# Side-chain changes in a minibinder against a Sphingobium peptidase-domain protein

The surface covered by the binder consisted mostly of loops, supported by short stretches of strand, and mixed hydrophobic side chains with exposed backbone and charged groups. It belongs to a peptidase S24/S26A/S26B/S26C domain-containing protein from Sphingobium quisquiliarum.

Target sequence: MLPHPRERLIPVYAASLLFPEEDGVSLANELEVWEGDLSRPAAYMAAPFGRNDADRYFAIYIPGEAMEPRFKAGERVILDRIKPASIQTDVLVQLRDDTGRSLWTIGKLSARDRNLISLTQYRDKVTASIHRSKIRHIFPIIGMIDDDR

Starting binder, a helical protein of 81 residues: MTVEELEKEQREFHHKFYELYRKGKKALKEYVKNPENRKEYIRRKEALEKFIEEHPDYFAKNLGKYFVLKNLIRLKEKVLS

Structure prediction before any mutation:
Amino acid sequence: MLPHPRERLIPVYAASLLFPEEDGVSLANELEVWEGDLSRPAAYMAAPFGRNDADRYFAIYIPGEAMEPRFKAGERVILDRIKPASIQTDVLVQLRDDTGRSLWTIGKLSARDRNLISLTQYRDKVTASIHRSKIRHIFPIIGMIDDDR
Amino acid sequence: MTVEELEKEQREFHHKFYELYRKGKKALKEYVKNPENRKEYIRRKEALEKFIEEHPDYFAKNLGKYFVLKNLIRLKEKVLS
């Protein structure tokens, strides 16, 4: 279904599960990490909050199982480019990578100080810390919209 | 088709998707650990490809699931030749 002509679209990005040996990327403290170009959308969707905020938001398709049962593989979540992330909320963390790859992970932001954040991934109850020097951006996940369940 | 029949069909495809996804993910991980597991990975990859090919309407409505399966099929198939 095509969007209404007066609606704004937001980008939806997809990612892959990285396998460190093949891609040469270390998993950070056993967190699941994904690669995905957050400048090349895989799809578009109608902006969920109207025209004026369309540039503020983007979405991703959840690429794996690490956040189950909270988020299942293939579900779509909405990210806020502007709102600061809060403790005990789900976030997407865009990582710095020396090889220039676009890497990111997701988790509950369970702790934060000047030098570190801690993320918790639900399925295996893994909590790991990420040093600020490895963080490019933190985006809060503000909602979930399944395609057609 | 009734609403109830459509909902049942969707639940059956969702169930099949997660079954194939988990089996494919396991097979890929085992192949990465040990190249002798290549036959099982190829078998699972072909099952995933067949599922996508046979159900275009389902994946058109479930793009996230399509991309998740493509990741397992490893769009870099030519690298393994």

All structures and outcomes were computed by structure prediction, and none was measured in an assay. Each trial altered the best binder so far, called the baseline, and was compared with it.

## Trial 1: N62E

Binder Asn62, in a loop, grazed target Asp147 and Asp148. Grafting N62E onto the baseline greatly loosened its predicted grip. No reliable pose emerged, possibly because the added carboxylate repelled the aspartates.

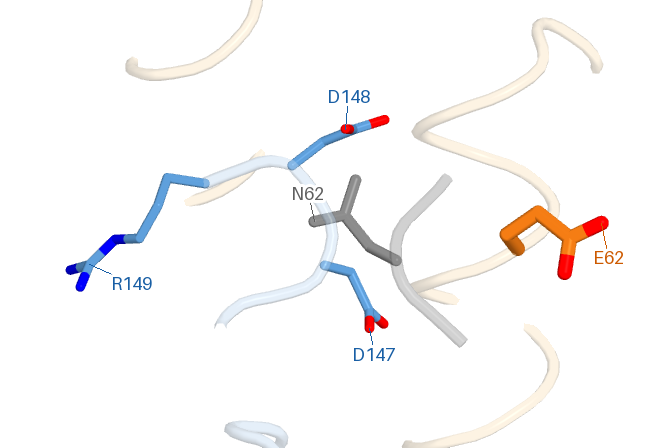
N62E overlaid on the baseline pose near target Asp147, Asp148 and Arg149, with the old side chain gray, the new one orange and target residues blue. The close-ups each come from a single predicted structure, whose polar contacts are dashed; only those that persist from model to model count as bonds in the text.

## Trial 2: N71S

Asn71, in binder helix 5, hydrogen-bonded to the backbone of target Ala15 and lay against Ser16. The computed effect of N71S was strongly unfavorable for binding. Placement became uncertain; serine is polar but may have been too short to reach that backbone.

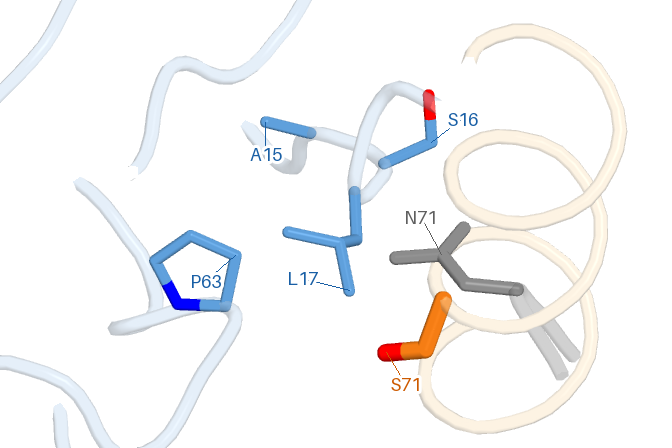
N71S overlaid on the baseline pose near target Ala15, Ser16, Leu17 and Pro63.

## Trial 3: L63F + F67L

In binder helix 5, Leu63 brushed target Ala43, Tyr61 and Asp147, while Phe67 rested on Ala14, Ala42 and Tyr61. L63F + F67L sent predicted binding far below the baseline, without a dependable pose. Moving the ring may have spoiled the fit, but the changes were not separated here.

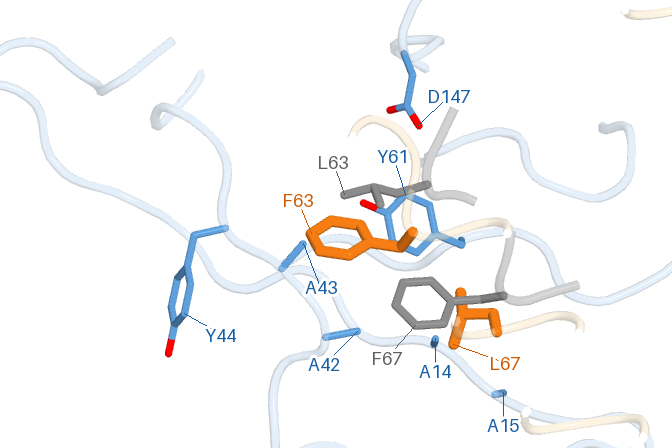
L63F + F67L overlaid on the baseline pose near target Ala14, Ala42, Ala43, Tyr61 and Asp147.

## Trial 4: N71M

This change replaced the binder amide that bonded to target Ala15. With N71M in place, modelled binding was much weaker and the pose unresolved. Methionine offers length but cannot reproduce that hydrogen bond, a plausible cause.

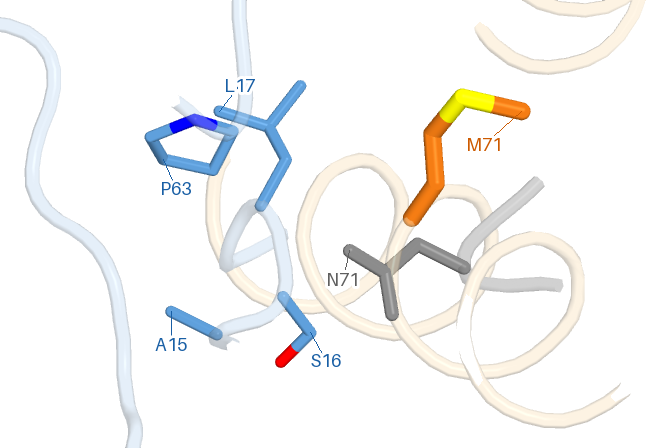
N71M overlaid on the baseline pose near target Ala15, Ser16, Leu17 and Pro63.

## Trial 5: K65R

Lys65, in binder helix 5, only skimmed target Ala73 and Gly74. Our model suggested that K65R enhanced recognition, and it entered the baseline. Arginine lay against target Gly74 and formed a salt bridge with Glu75, probably helped by its longer reach. Binder Tyr18 gained packing against target Ala73, while binder Asn71 lost its contact with Ser16.

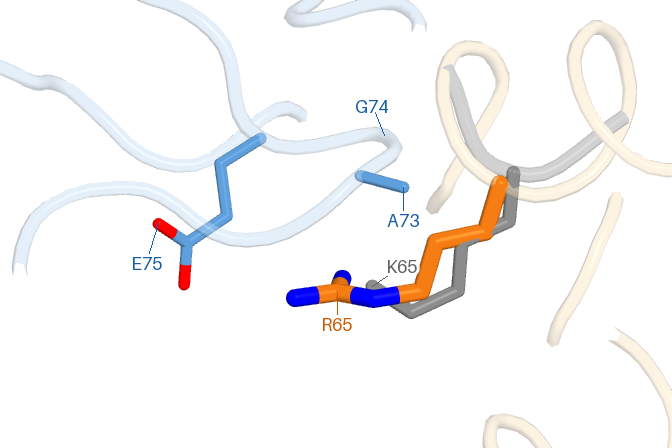
K65R beside target Ala73, Gly74 and Glu75.

## Trial 6: R22Q

Arg22, in binder helix 1, formed salt bridges with target Glu65 and Glu68, although it also approached the like-charged Lys72. Adding R22Q sharply weakened the predicted hold. The complex was poorly defined, perhaps because neutral glutamine could not pair with the glutamates as arginine had.

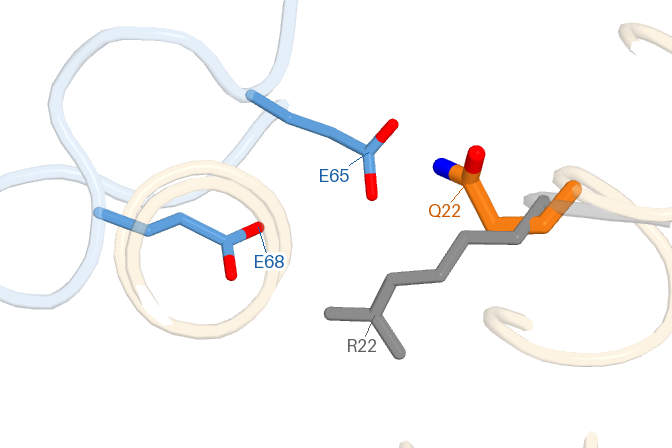
R22Q overlaid on the baseline pose near target Glu65 and Glu68.

## Trial 7: R22Y

Here an aromatic ring replaced the same glutamate-facing arginine of the binder. R22Y was computed to be highly unfavorable for binding and gave no trustworthy pose. Both replacements lacked positive charge, suggesting that charge mattered more than bulk.

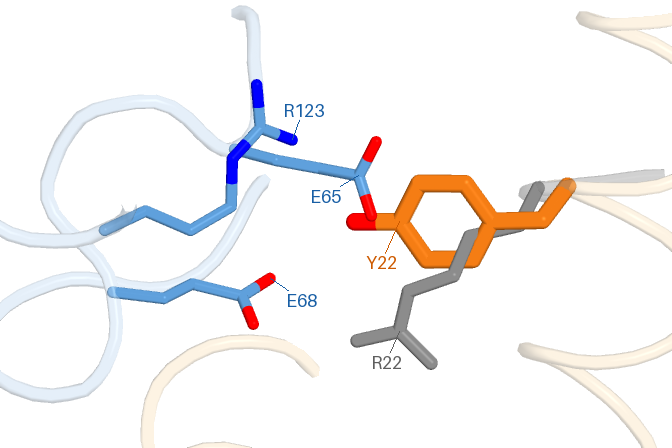
R22Y overlaid on the baseline pose near target Glu65, Glu68 and Arg123.

## Trial 8: L63F

Binder Leu63 now made a backbone hydrogen bond to target Asp147. L63F alone drove predicted binding steeply down, leaving the placement uncertain. A backbone bond does not require leucine, so the ring's shape was the likelier problem. This change could have sufficed to explain trial 3.

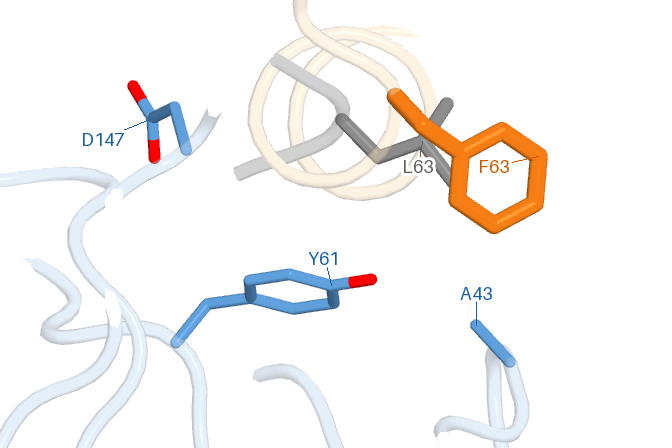
L63F beside target Ala43, Tyr61 and Asp147.

## Trial 9: Y21F + L63H

Tyr21, in binder helix 1, lay against target Glu65 and Ala73; binder Leu63 bonded through its backbone to Asp147. With Y21F + L63H, expected binding was far weaker and no credible pose remained. Another ring at position 63 was a plausible cause, although neither change was isolated.

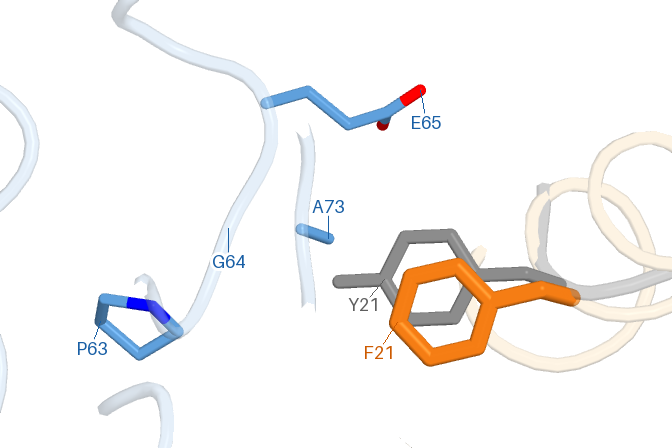
Y21F overlaid on the baseline pose near target Pro63, Gly64, Glu65 and Ala73.

## Trial 10: K25L

Lys25, in binder helix 2, touched target Leu17 and formed salt bridges with Glu32 and Glu65, near the like-charged Arg123. Our model suggested that K25L severely hindered recognition. The pose became indeterminate, probably because leucine kept the hydrophobic character of lysine's stem but lost its charged tip.

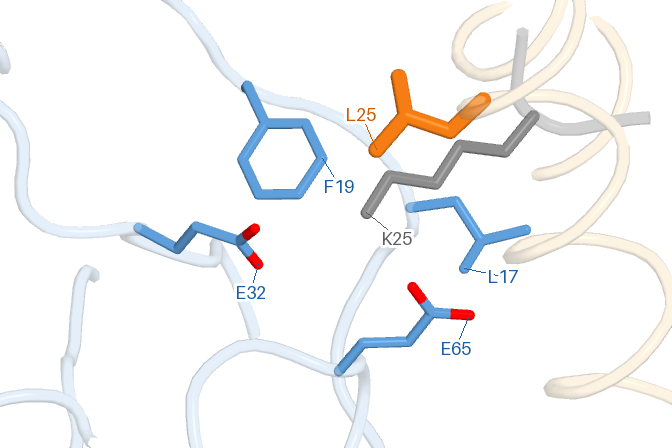
K25L overlaid on the baseline pose near target Leu17, Phe19, Glu32 and Glu65.

## Trial 11: L28F + F67H

Leu28, in binder helix 2, had no persistent target contact in this baseline; binder Phe67 rested on target Ala42 and Tyr61. Grafting on L28F + F67H greatly loosened the modelled grip, and no reliable arrangement emerged. Polar histidine may have suited that hydrophobic patch poorly, but added bulk at position 28 could also have contributed.

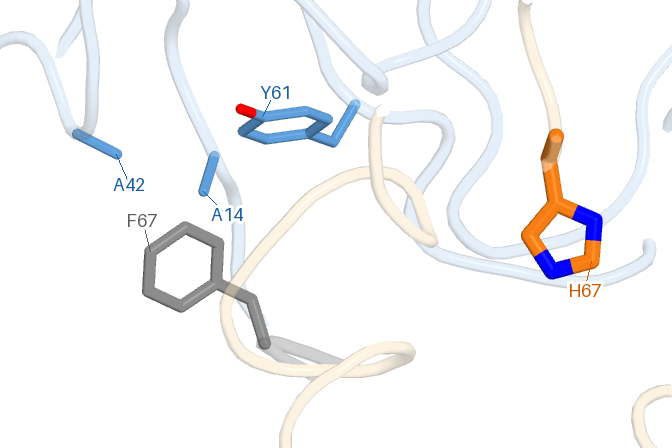
F67H overlaid on the baseline pose near target Ala14, Ala42 and Tyr61.

## Trial 12: L28M + V68E

Binder Leu28 lacked a regular partner, whereas Val68, in helix 5, sat against target Pro63 and Ala73. The predicted effect of L28M + V68E was strongly unfavorable, with the pose in doubt. Burying a carboxylate against nonpolar residues would be costly, although methionine's share remained unknown.

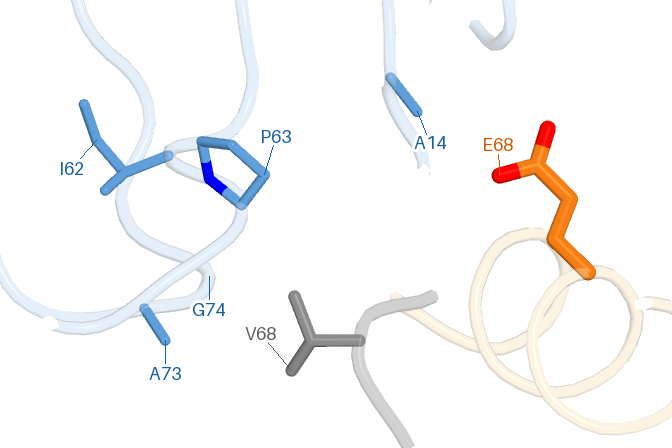
V68E overlaid on the baseline pose near target Ala14, Ile62, Pro63, Ala73 and Gly74.

## Trial 13: K61I

Lys61, in binder helix 4, made glancing contact with target Asp147 and Asp148. K61I put computed binding well below the baseline and left the pose unsettled. Attraction to the acidic tail may have been lost, though such light contacts hardly explained so large a drop.

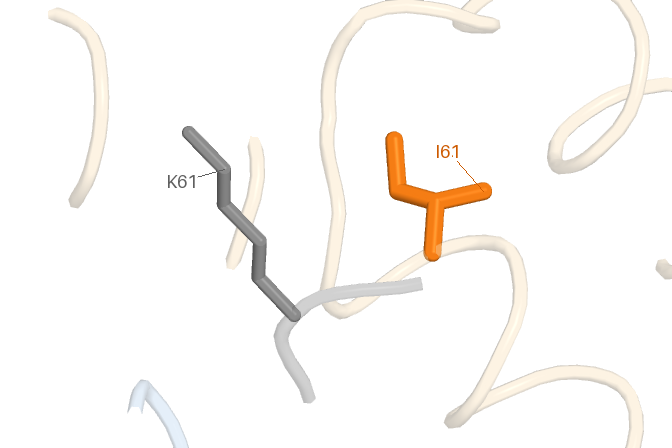
K61I overlaid on the baseline pose, with no target residue close enough to draw.

## Trial 14: N71F

Binder Asn71 still hydrogen-bonded to the backbone of target Ala15. With N71F in place, predicted binding was much weaker, with no convincing pose. Small polar, flexible and aromatic replacements had all fared poorly, pointing to a need for the amide's particular geometry.

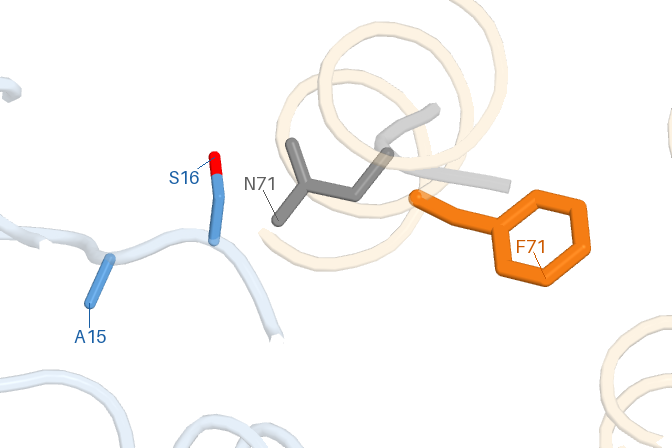
N71F overlaid on the baseline pose near target Ala15 and Ser16.

## Trial 15: L28K

Binder Leu28 had no lasting contact with the target. Our model suggested that L28K badly hindered recognition. The binder could not be placed reliably, perhaps because a charge was unwelcome near the target's hydrophobic loop around Phe19.

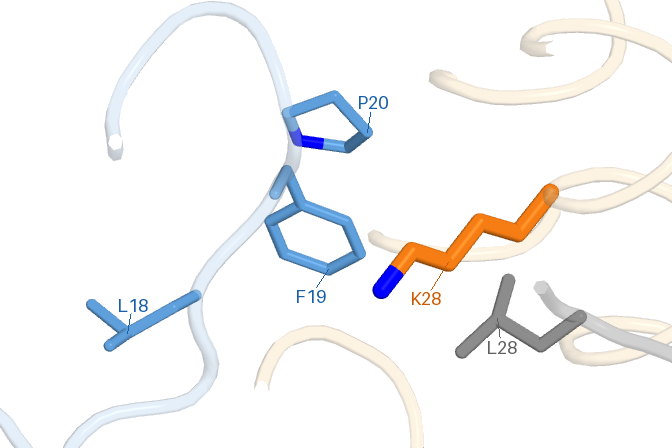
L28K beside target Leu18, Phe19 and Pro20.

## Trial 16: L48F

Leu48, in binder helix 3, did not consistently touch the target. Introducing L48F greatly reduced the predicted grip and left no well-defined pose. Interface contacts did not explain this; the ring may have disturbed the binder's own packing.

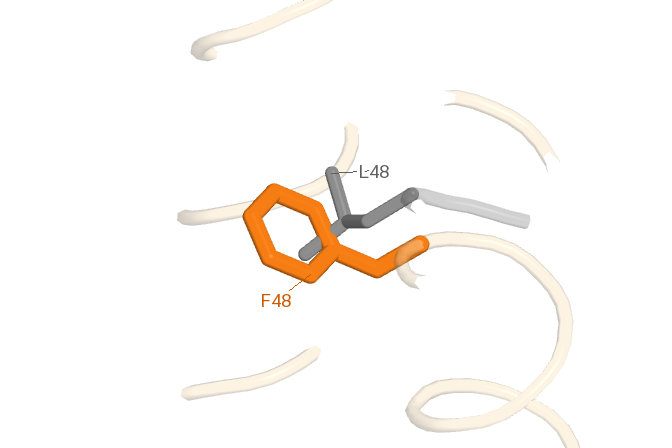
L48F overlaid on the baseline pose, with no target residue close enough to draw.

## Trial 17: L28V

This change shortened binder Leu28, which lacked a stable target partner. The computed effect of L28V was favorable for binding, and it joined K65R in the baseline. Valine met target Phe19, as did binder Lys25 and Lys29, while binder Val32 reached target Glu22. A compact nonpolar side chain probably let helix 2 settle against the loop, consistent with the poor showing of longer replacements.

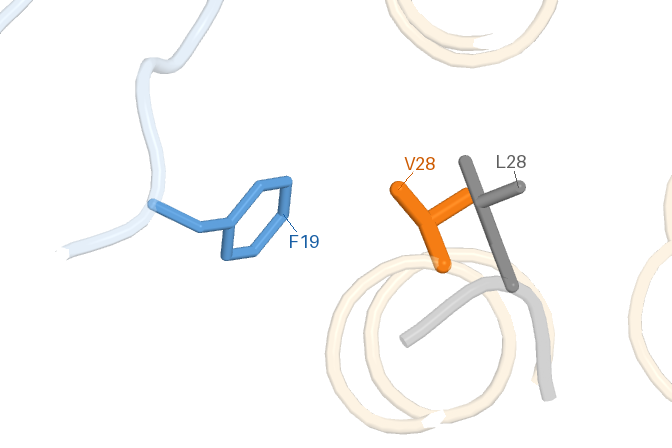
L28V beside target Phe19.

## Trial 18: Y21F + K29R

Binder Tyr21 now hydrogen-bonded to the backbone of target Pro63 and touched Glu65 and Ala73; Lys29, in binder helix 2, lay against target Phe19. Y21F + K29R raised predicted binding, and both were carried forward.

The pose shifted. Binder Phe21 nestled against target Leu17, Leu18, Phe19 and Pro20, while Arg29 kept no regular contact. Binder His14 gained hydrogen bonds to the target's Pro63 backbone and Glu65, and binder Tyr18 left Lys72 and Ala73. Losing the hydroxyl plausibly favored the ring's more hydrophobic setting, but neither change could be credited alone. Its presence in trial 9 showed that Y21F did not guarantee a gain.

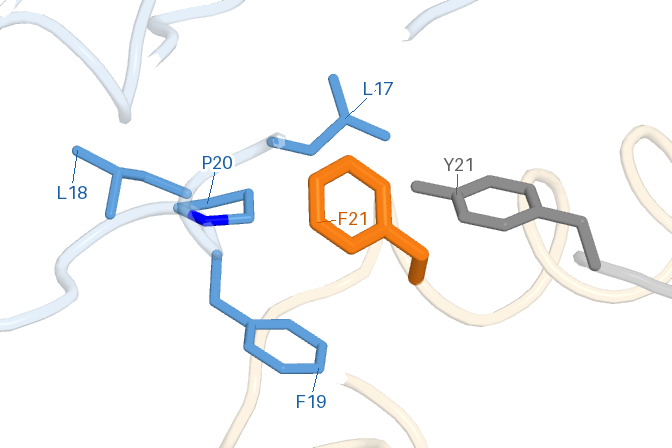
Y21F beside target Leu17, Leu18, Phe19 and Pro20, with the old binder laid onto the new pose.

## Trial 19: H15K + K61R

His15, in binder helix 1, lay against target Glu65 and hydrogen-bonded to it through side chain and backbone; binder Lys61 rested on target Arg149. With H15K + K61R, modelled binding was weaker. Lys15 held no steady contact, and Arg61 only brushed target Asp147 and Arg149. Binder His14 lost its contacts with target Pro63, Gly64 and Ala73. New contacts, binder Leu63 with target Tyr61 and binder Lys78 with target Glu22, apparently did not compensate. Disruption around the histidines was a likely cause, though the changes were not separated.

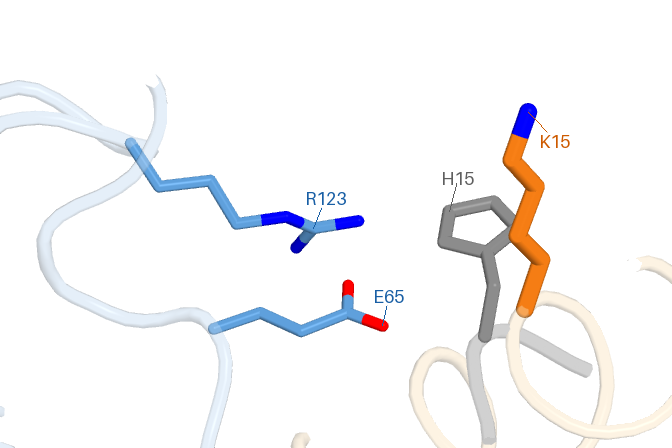
H15K beside target Glu65 and Arg123.

## The final design and what the target favored

The best design, from trial 18, carried Y21F + L28V + K29R + K65R. Its interface was confidently modelled, and its predicted binding far exceeded that of the start.

Final sequence: MTVEELEKEQREFHHKFYELFRKGKKAVREYVKNPENRKEYIRRKEALEKFIEEHPDYFAKNLGRYFVLKNLIRLKEKVLS

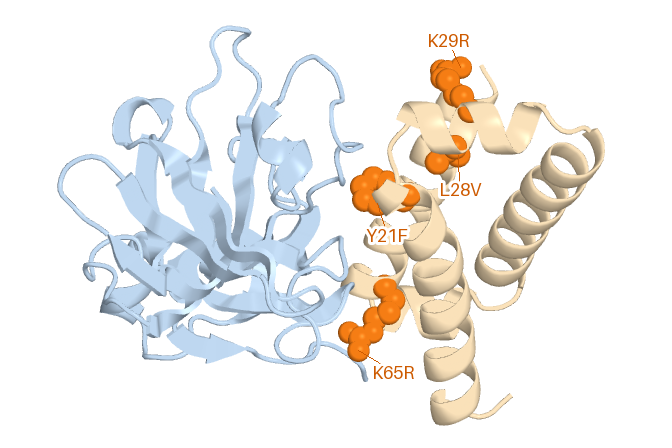
The final complex, with the target pale blue, the binder pale orange and side chains that differ from the start as orange spheres.

The predictions favored hydrophobic cover for the target's Leu17 to Pro20 loop, supplied by binder Phe17, Phe21, Leu75 and Val79. Valine was preferred at binder position 28, although its direct contact did not persist in the final pose. Along helix 5, they favored retaining aromatic Phe67 against target Ala14, Ala42 and Tyr61, nonpolar Val68 against Ala73, and the Asn71 amide at the Ala15 backbone.

Around target Glu65, the favored pose used binder His14 and His15 as hydrogen-bonding partners, with Tyr18 bonding to target Glu32 and the Ala66 backbone. Positive side chains were preferred at binder positions 22, 25 and 65, though their partners depended on the pose: Arg22 finally paired with target Asp124, Arg65 paired with Asp146, and Lys25 lay against Phe19.

The predictions argued against a negative charge at binder position 62, isoleucine at 61, lysine at 28, phenylalanine at 48 or 63, and loss of the amide at 71. Polar or charged replacements at 67 and 68 also looked unfavorable, although these were tested only alongside other changes.